# Designing a minibinder against a putative dNMP kinase

The target, a putative dNMP kinase or one domain of it: MSKIIAFTGLRGHGKDTAARALVRDYGYVQVNFADPLRKVCNLVYGVTFDEMLDPVLKEKALDRWPYKSPRELLQQIGTDMFRAYIDDTWVQAWKNEVTAILEGRKVNGFGGVREAAGVVCSDCRFLNEAAMIASLGGTLIKIEDPRKRAKLKLDERSLHQSEVEIDQLQVNWTITNDRGIRDLELAATCFADA

The starting binder, 86 residues long: MDILPSNDPSQSLEQQIKILESLSRKVRKALKEAEEDPEEEGAGEKIEEYEEELERVQKAIDIVRGGIDDPAAFSETVRNHIEALR

Co-folded model of the target and the binder:
Amino acid sequence: MSKIIAFTGLRGHGKDTAARALVRDYGYVQVNFADPLRKVCNLVYGVTFDEMLDPVLKEKALDRWPYKSPRELLQQIGTDMFRAYIDDTWVQAWKNEVTAILEGRKVNGFGGVREAAGVVCSDCRFLNEAAMIASLGGTLIKIEDPRKRAKLKLDERSLHQSEVEIDQLQVNWTITNDRGIRDLELAATCFADA
Amino acid sequence: MDILPSNDPSQSLEQQIKILESLSRKVRKALKEAEEDPEEEGAGEKIEEYEEELERVQKAIDIVRGGIDDPAAFSETVRNHIEALR
């Protein structure tokens, strides 16, 4: 049984739905590779987590200092500054957070430390992230929606470069998301029961 | 809905079978629940979909078990099956 479950796959293929089921029903704590970066941007620039996570707000320039969109801040700080200086910055930050949670060093509620059943990640995209998951004994699962994949093949020029890199990751399992939400949740949570 | 293992040696074939058996149990439970409420909209479609899923899961189990018995043949069989689903 894996205490670390990670999902990868193209945007909109079901990764967040899968992760949510593990958090909701199995007591997993979600920790994404982007979470430390979001914390840095929140602390330094005052951009809110809602602004960084909402698909509409993320794209709009803030109407206050620093007058950049949350997407631009995350990209410039995360890639052009931190990763350009130390390539595995966010992977190491993620490792520290995950190990703290699994070792019970983080407080999850009143009256003491609550031990998490595991950690789930829904945003694995890079080879060094996949390698970190493997080094901690985690299970990496690709979620593929064949209808969305078929549409992408019809319009090959729309494939983003980061999406090409996701397809190159070596994974432990692939879930074919070709049914409803309930079916995806059954497939995703079977890894917690084993 | 299918889950398929890779050739990644970091997870044993026995563990892969345990995961597939977990999925089979969860789908069987969902099928039983759908059969107990046949008046709900879409119940017949759900039942058919779950029966198909159980067949696919059993096929995956059989493939992985064949790999325990013949590991050399397993790698080619798994690769061909994954390619057929892409």

The site lies near the target's C-terminus. The binder's N-terminal strand pairs with the target strand W173–T176, and the loop that follows meets target N172. Binder helix 1 lies across target W173 and a helix bearing L186, C190 and F191, while helix 2 approaches target R179 and D183.

All structures and binding outcomes here are computed, and none has been measured. Each variant is compared with the baseline, the best design up to that point. Substitutions always refer to the binder.

## The N-terminus and helix 1

What does D2S do just ahead of the binder's strand?

It is expected to help and becomes the baseline. Serine keeps the backbone hydrogen bond that aspartate made with target T176. Removing a negative charge may suit this spot, but the unchanged contact does not explain the gain.

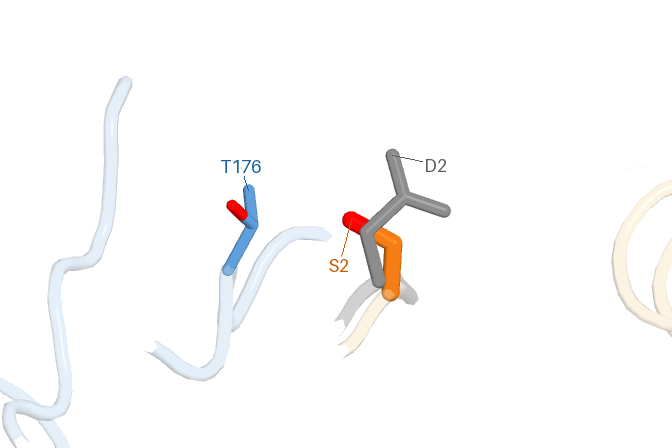
D2S beside target T176, with the old side chain gray, the new one orange and target residues blue. Dashes in these pictures mark polar contacts in a single prediction; the text goes by what most predictions agree on, which may be fewer bonds.

How does Q16E, in helix 1, compare?

It ranks worse and is dropped. Glutamate rests against target W173 as glutamine did. Binder S22 gains a hydrogen bond and E49 a salt bridge, but binder S10 and Q11 lose hydrogen bonds, including those to target N172 and W173. The new charge may unsettle that loop.

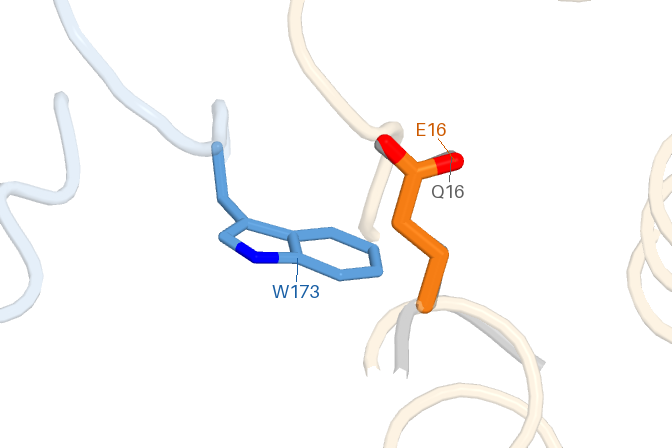
Q16E beside target W173.

What follows from M1Q + I19W, at the binder's tip and in helix 1?

Predicted affinity decreases sharply, and the baseline stays. Binder M1 only grazed target T176, whereas I19 nestled against target W173, F191 and A194. The variant cannot be placed reliably on the target. Tryptophan may be too bulky here, though the two substitutions cannot be separated.

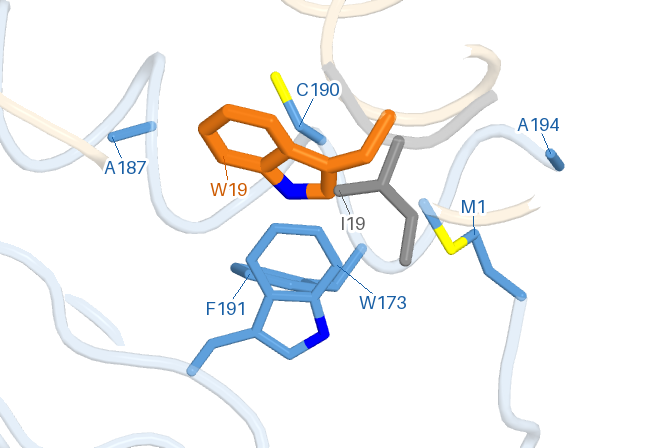
I19W with target M1, W173, A187, C190, F191 and A194.

And from I19V + A30V, both in helix 1?

This pair ranks better and is carried forward. The smaller V19 keeps target W173 and F191 but lets go of A194, while V30 packs against target L186, which alanine hardly reached. The binder shifts: its tip moves toward target R179, and S2 loses its bond to T176. The helix may sit more comfortably, but neither valine can be credited alone.

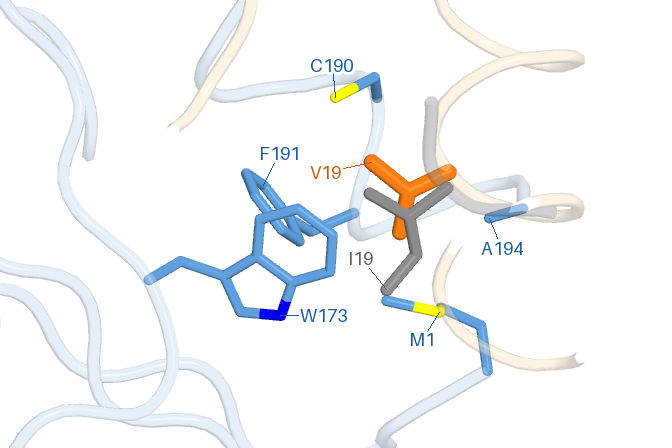
I19V with target M1, W173, C190, F191 and A194.

How does Q16E fare on this baseline?

It ranks far worse and is not kept. Contact with target W173 persists, while the binder's tip leaves target R179 for D183 and A187. These rearrangements do not readily explain so large a loss.

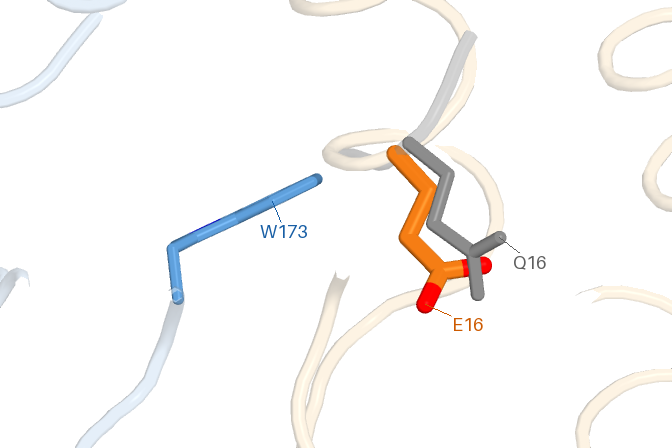
Q16E next to target W173.

## The loop and both helices

What is the effect of D8E + E49Q, in the loop and helix 2?

The pair is expected to hurt, so the baseline stands. E8 retains aspartate's contacts with target N172, adding packing on V171 and a hydrogen bond to T174. Q49 lies against target R179, which glutamate only brushed, and hydrogen-bonds to D183. Added contacts are no guarantee of a better rank, and the cause of this loss is unclear.

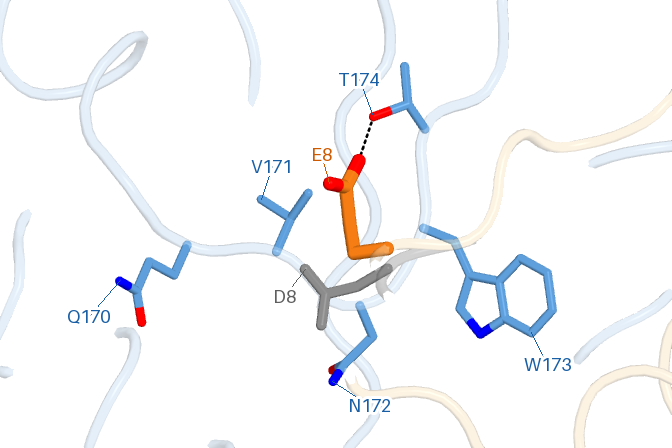
D8E with target Q170, V171, N172, W173 and T174.

What happens with Q16E + L23Y in helix 1?

Predicted affinity increases, and both substitutions enter the baseline. E16 still touches target W173. Leucine 23 lay on target L186, whereas tyrosine covers A187 and C190, small residues that leave room for a ring. Binder S2 regains its bond to target T176, and I3 settles on W173 and A187. Since Q16E alone ranked far worse on the same baseline, tyrosine probably drives the gain, although it is never tested singly.

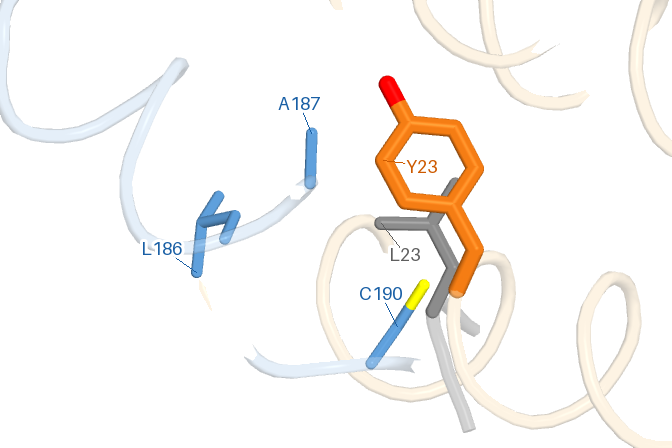
L23Y with target L186, A187 and C190.

Where does D8S + E48K + V64L, spanning the loop and helix 2, land?

It ranks better and becomes the baseline. D8 had no lasting target contact in the preceding baseline, but S8 hydrogen-bonds to target N172, as binder S10 now does too. Binder S6 trades a hydrogen bond with target V171 for packing. Positions 48 and 64 make no consistent target contact before or after. A small hydroxyl plausibly suits the asparagine, but the helix substitutions could contribute through charge or stability.

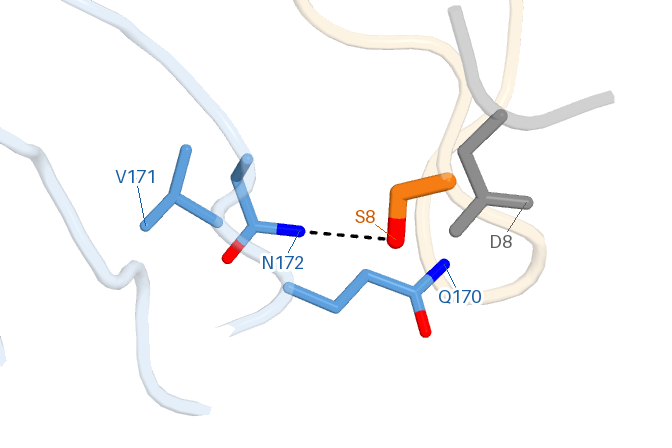
D8S with target Q170, V171 and N172.

## The far end of helix 1

What does K26Q change?

Predicted affinity decreases, and lysine stays. Binder K26 forms a salt bridge with target D193, hydrogen-bonds to target Y26 and T189, and lays its chain along L186, T189 and C190. Glutamine manages only L186 packing and a hydrogen bond to D193, suggesting that both charge and reach matter.

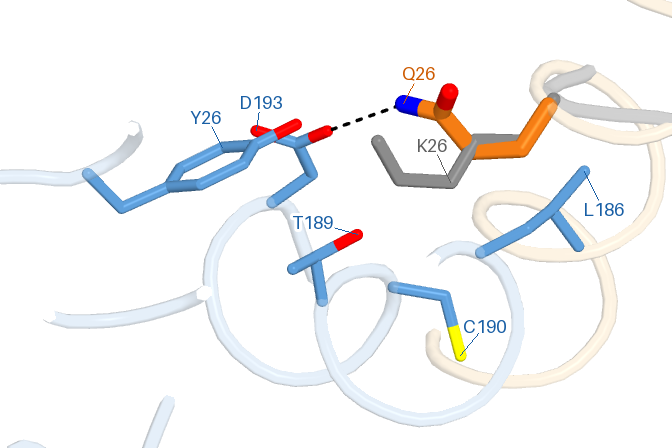
Binder K26Q with target Y26, L186, T189, C190 and D193.

What about V30W, a turn further along?

It is expected to hurt and is set aside. Valine touches target L186, while tryptophan also spreads onto R182 and D183. A large ring may be poorly matched to this charged rim.

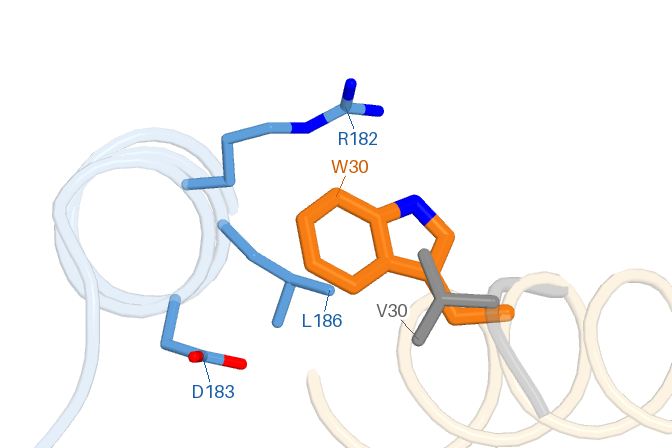
V30W with target R182, D183 and L186.

## Around target N172 and W173

How does S6Q + V19Y, in the loop and helix 1, rank?

It ranks far worse, leaving the baseline unchanged. S6 packed on target V171 and N172 and shared a backbone hydrogen bond with N172, but glutamine only skims the area. Y19 keeps target W173 and F191, gives up A194, reaches A187 and C190, and hydrogen-bonds to A187's backbone. Binder Q11 loses its bond to the N172 backbone. The ring may displace the loop, or glutamine may loosen it directly.

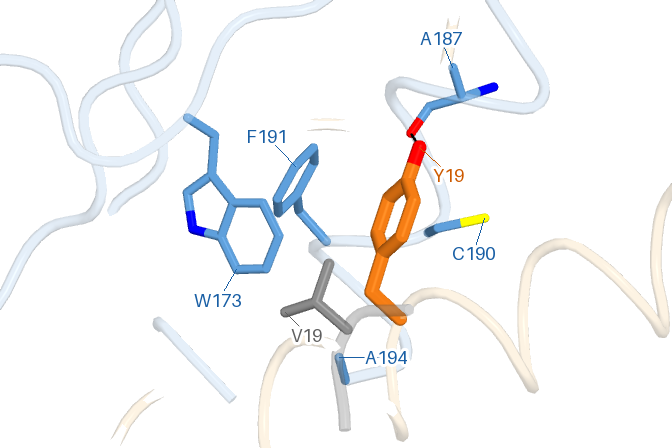
V19Y with target W173, A187, C190, F191 and A194.

What comes of P5K + Q11P, in the strand and loop?

Predicted affinity decreases steeply, and neither is kept. P5 lay against target W173, and Q11 hydrogen-bonded to and packed against N172. Neither replacement holds a stable target contact, and binder S2 and I3 lose contacts as well. The N-terminal segment appears to peel away, through either or both substitutions.

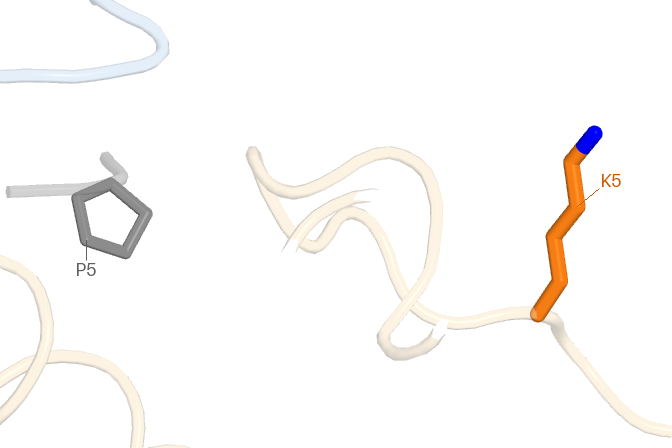
P5K, with the old binder laid onto the new pose and no target residue close enough to draw.

What does V19I + Y23F do in helix 1?

It ranks worse and is discarded. Isoleucine touches the same target W173, F191 and A194 as valine now does. Phenylalanine keeps target A187 and C190 and adds L186, but binder S22 stops packing on C190 and D193. Either the extra methyl or the missing hydroxyl might alter how the helix sits.

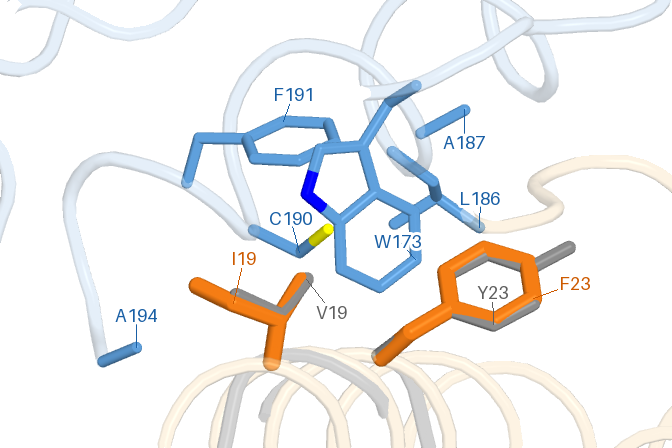
V19I + Y23F with target W173, L186, A187, C190, F191 and A194.

What results from S2G + S10V + L20G, across the N-terminus, loop and helix 1?

The combination is expected to hurt badly and is not adopted. G2 preserves the backbone bond to target T176. V10 cannot make serine's hydrogen bond to target N172, and binder S8 loses its own. G20 gives up leucine's packing on target W173, and glycine also tends to weaken helices. Any of these could contribute.

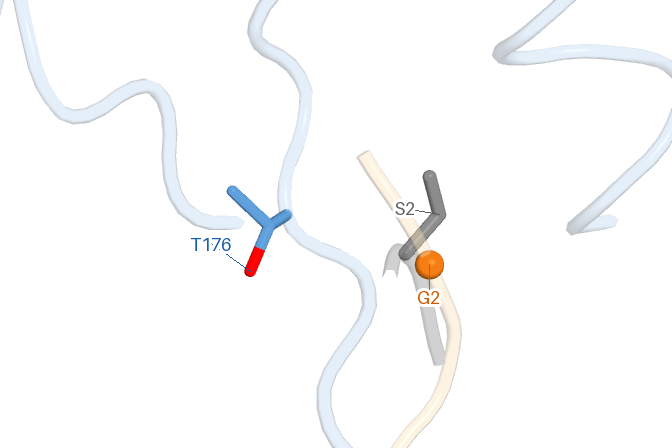
S2G beside target T176.

## The contact face of helix 1

How does the binder respond to K26I?

Predicted affinity decreases, so lysine remains. Isoleucine packs on target L186 and C190 but forfeits the D193 salt bridge and the hydrogen bonds to target Y26 and T189. Together with K26Q, this suggests that neither a neutral polar group nor hydrophobic packing replaces lysine.

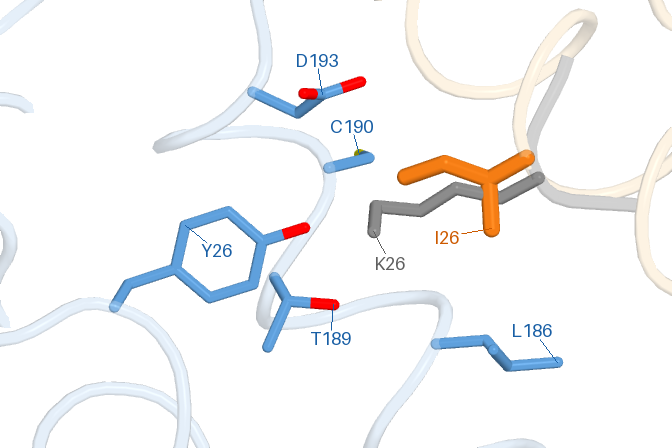
Binder K26I with target Y26, L186, T189, C190 and D193.

And to V19T?

It ranks worse, and valine stays. Threonine is similar in shape and still meets target W173 and F191, but loses A194. Binder S8 and Q11 each lose a hydrogen bond to target N172. Placing a hydroxyl in this nonpolar patch is the likely cost.

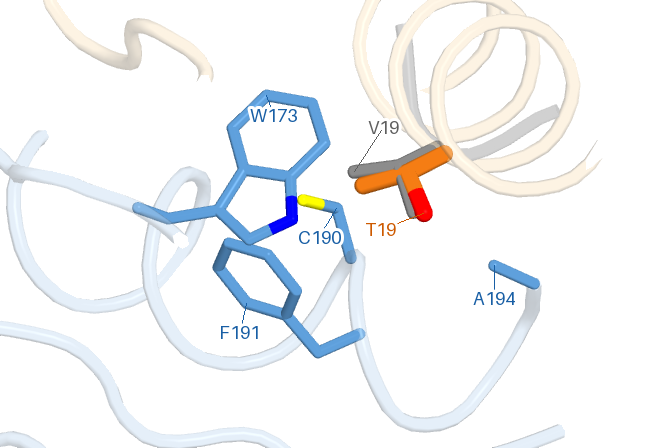
V19T with target W173, C190, F191 and A194.

## What this target wants from a binder

The best design carries D2S + D8S + Q16E + I19V + L23Y + A30V + E48K + V64L. It ranks far better than the start, and its interface is predicted with confidence.

Its sequence: MSILPSNSPSQSLEQEIKVLESYSRKVRKVLKEAEEDPEEEGAGEKIKEYEEELERVQKAIDILRGGIDDPAAFSETVRNHIEALR

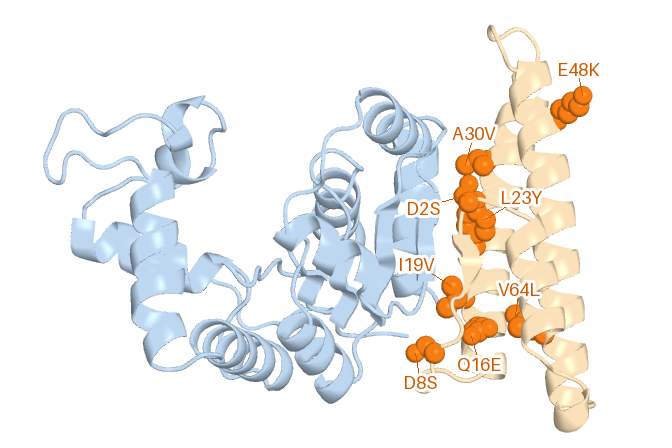
The whole final complex, with the target pale blue, the binder pale orange and side chains that differ from the start as orange spheres.

The predictions favor backbone pairing of binder positions 2, 4 and 6 with target T176, T174 and N172, with serine preferred to aspartate at position 2. Polar binder residues S8, S10 and Q11 hydrogen-bond to N172, while nonpolar I3, P5, V19 and L20 surround target W173.

Along helix 1, they favor a compact hydrophobic residue at 19, tyrosine at 23 over target A187 and C190, lysine at 26 for target D193, and a modest side chain such as valine at 30 against target L186.

They disfavor threonine at 19, neutral replacements for lysine 26, tryptophan at 30, and glutamate at 16 on its own. Large rings at 19 and changes that strip contacts from target N172 and W173 also look costly, though that evidence comes largely from combined substitutions.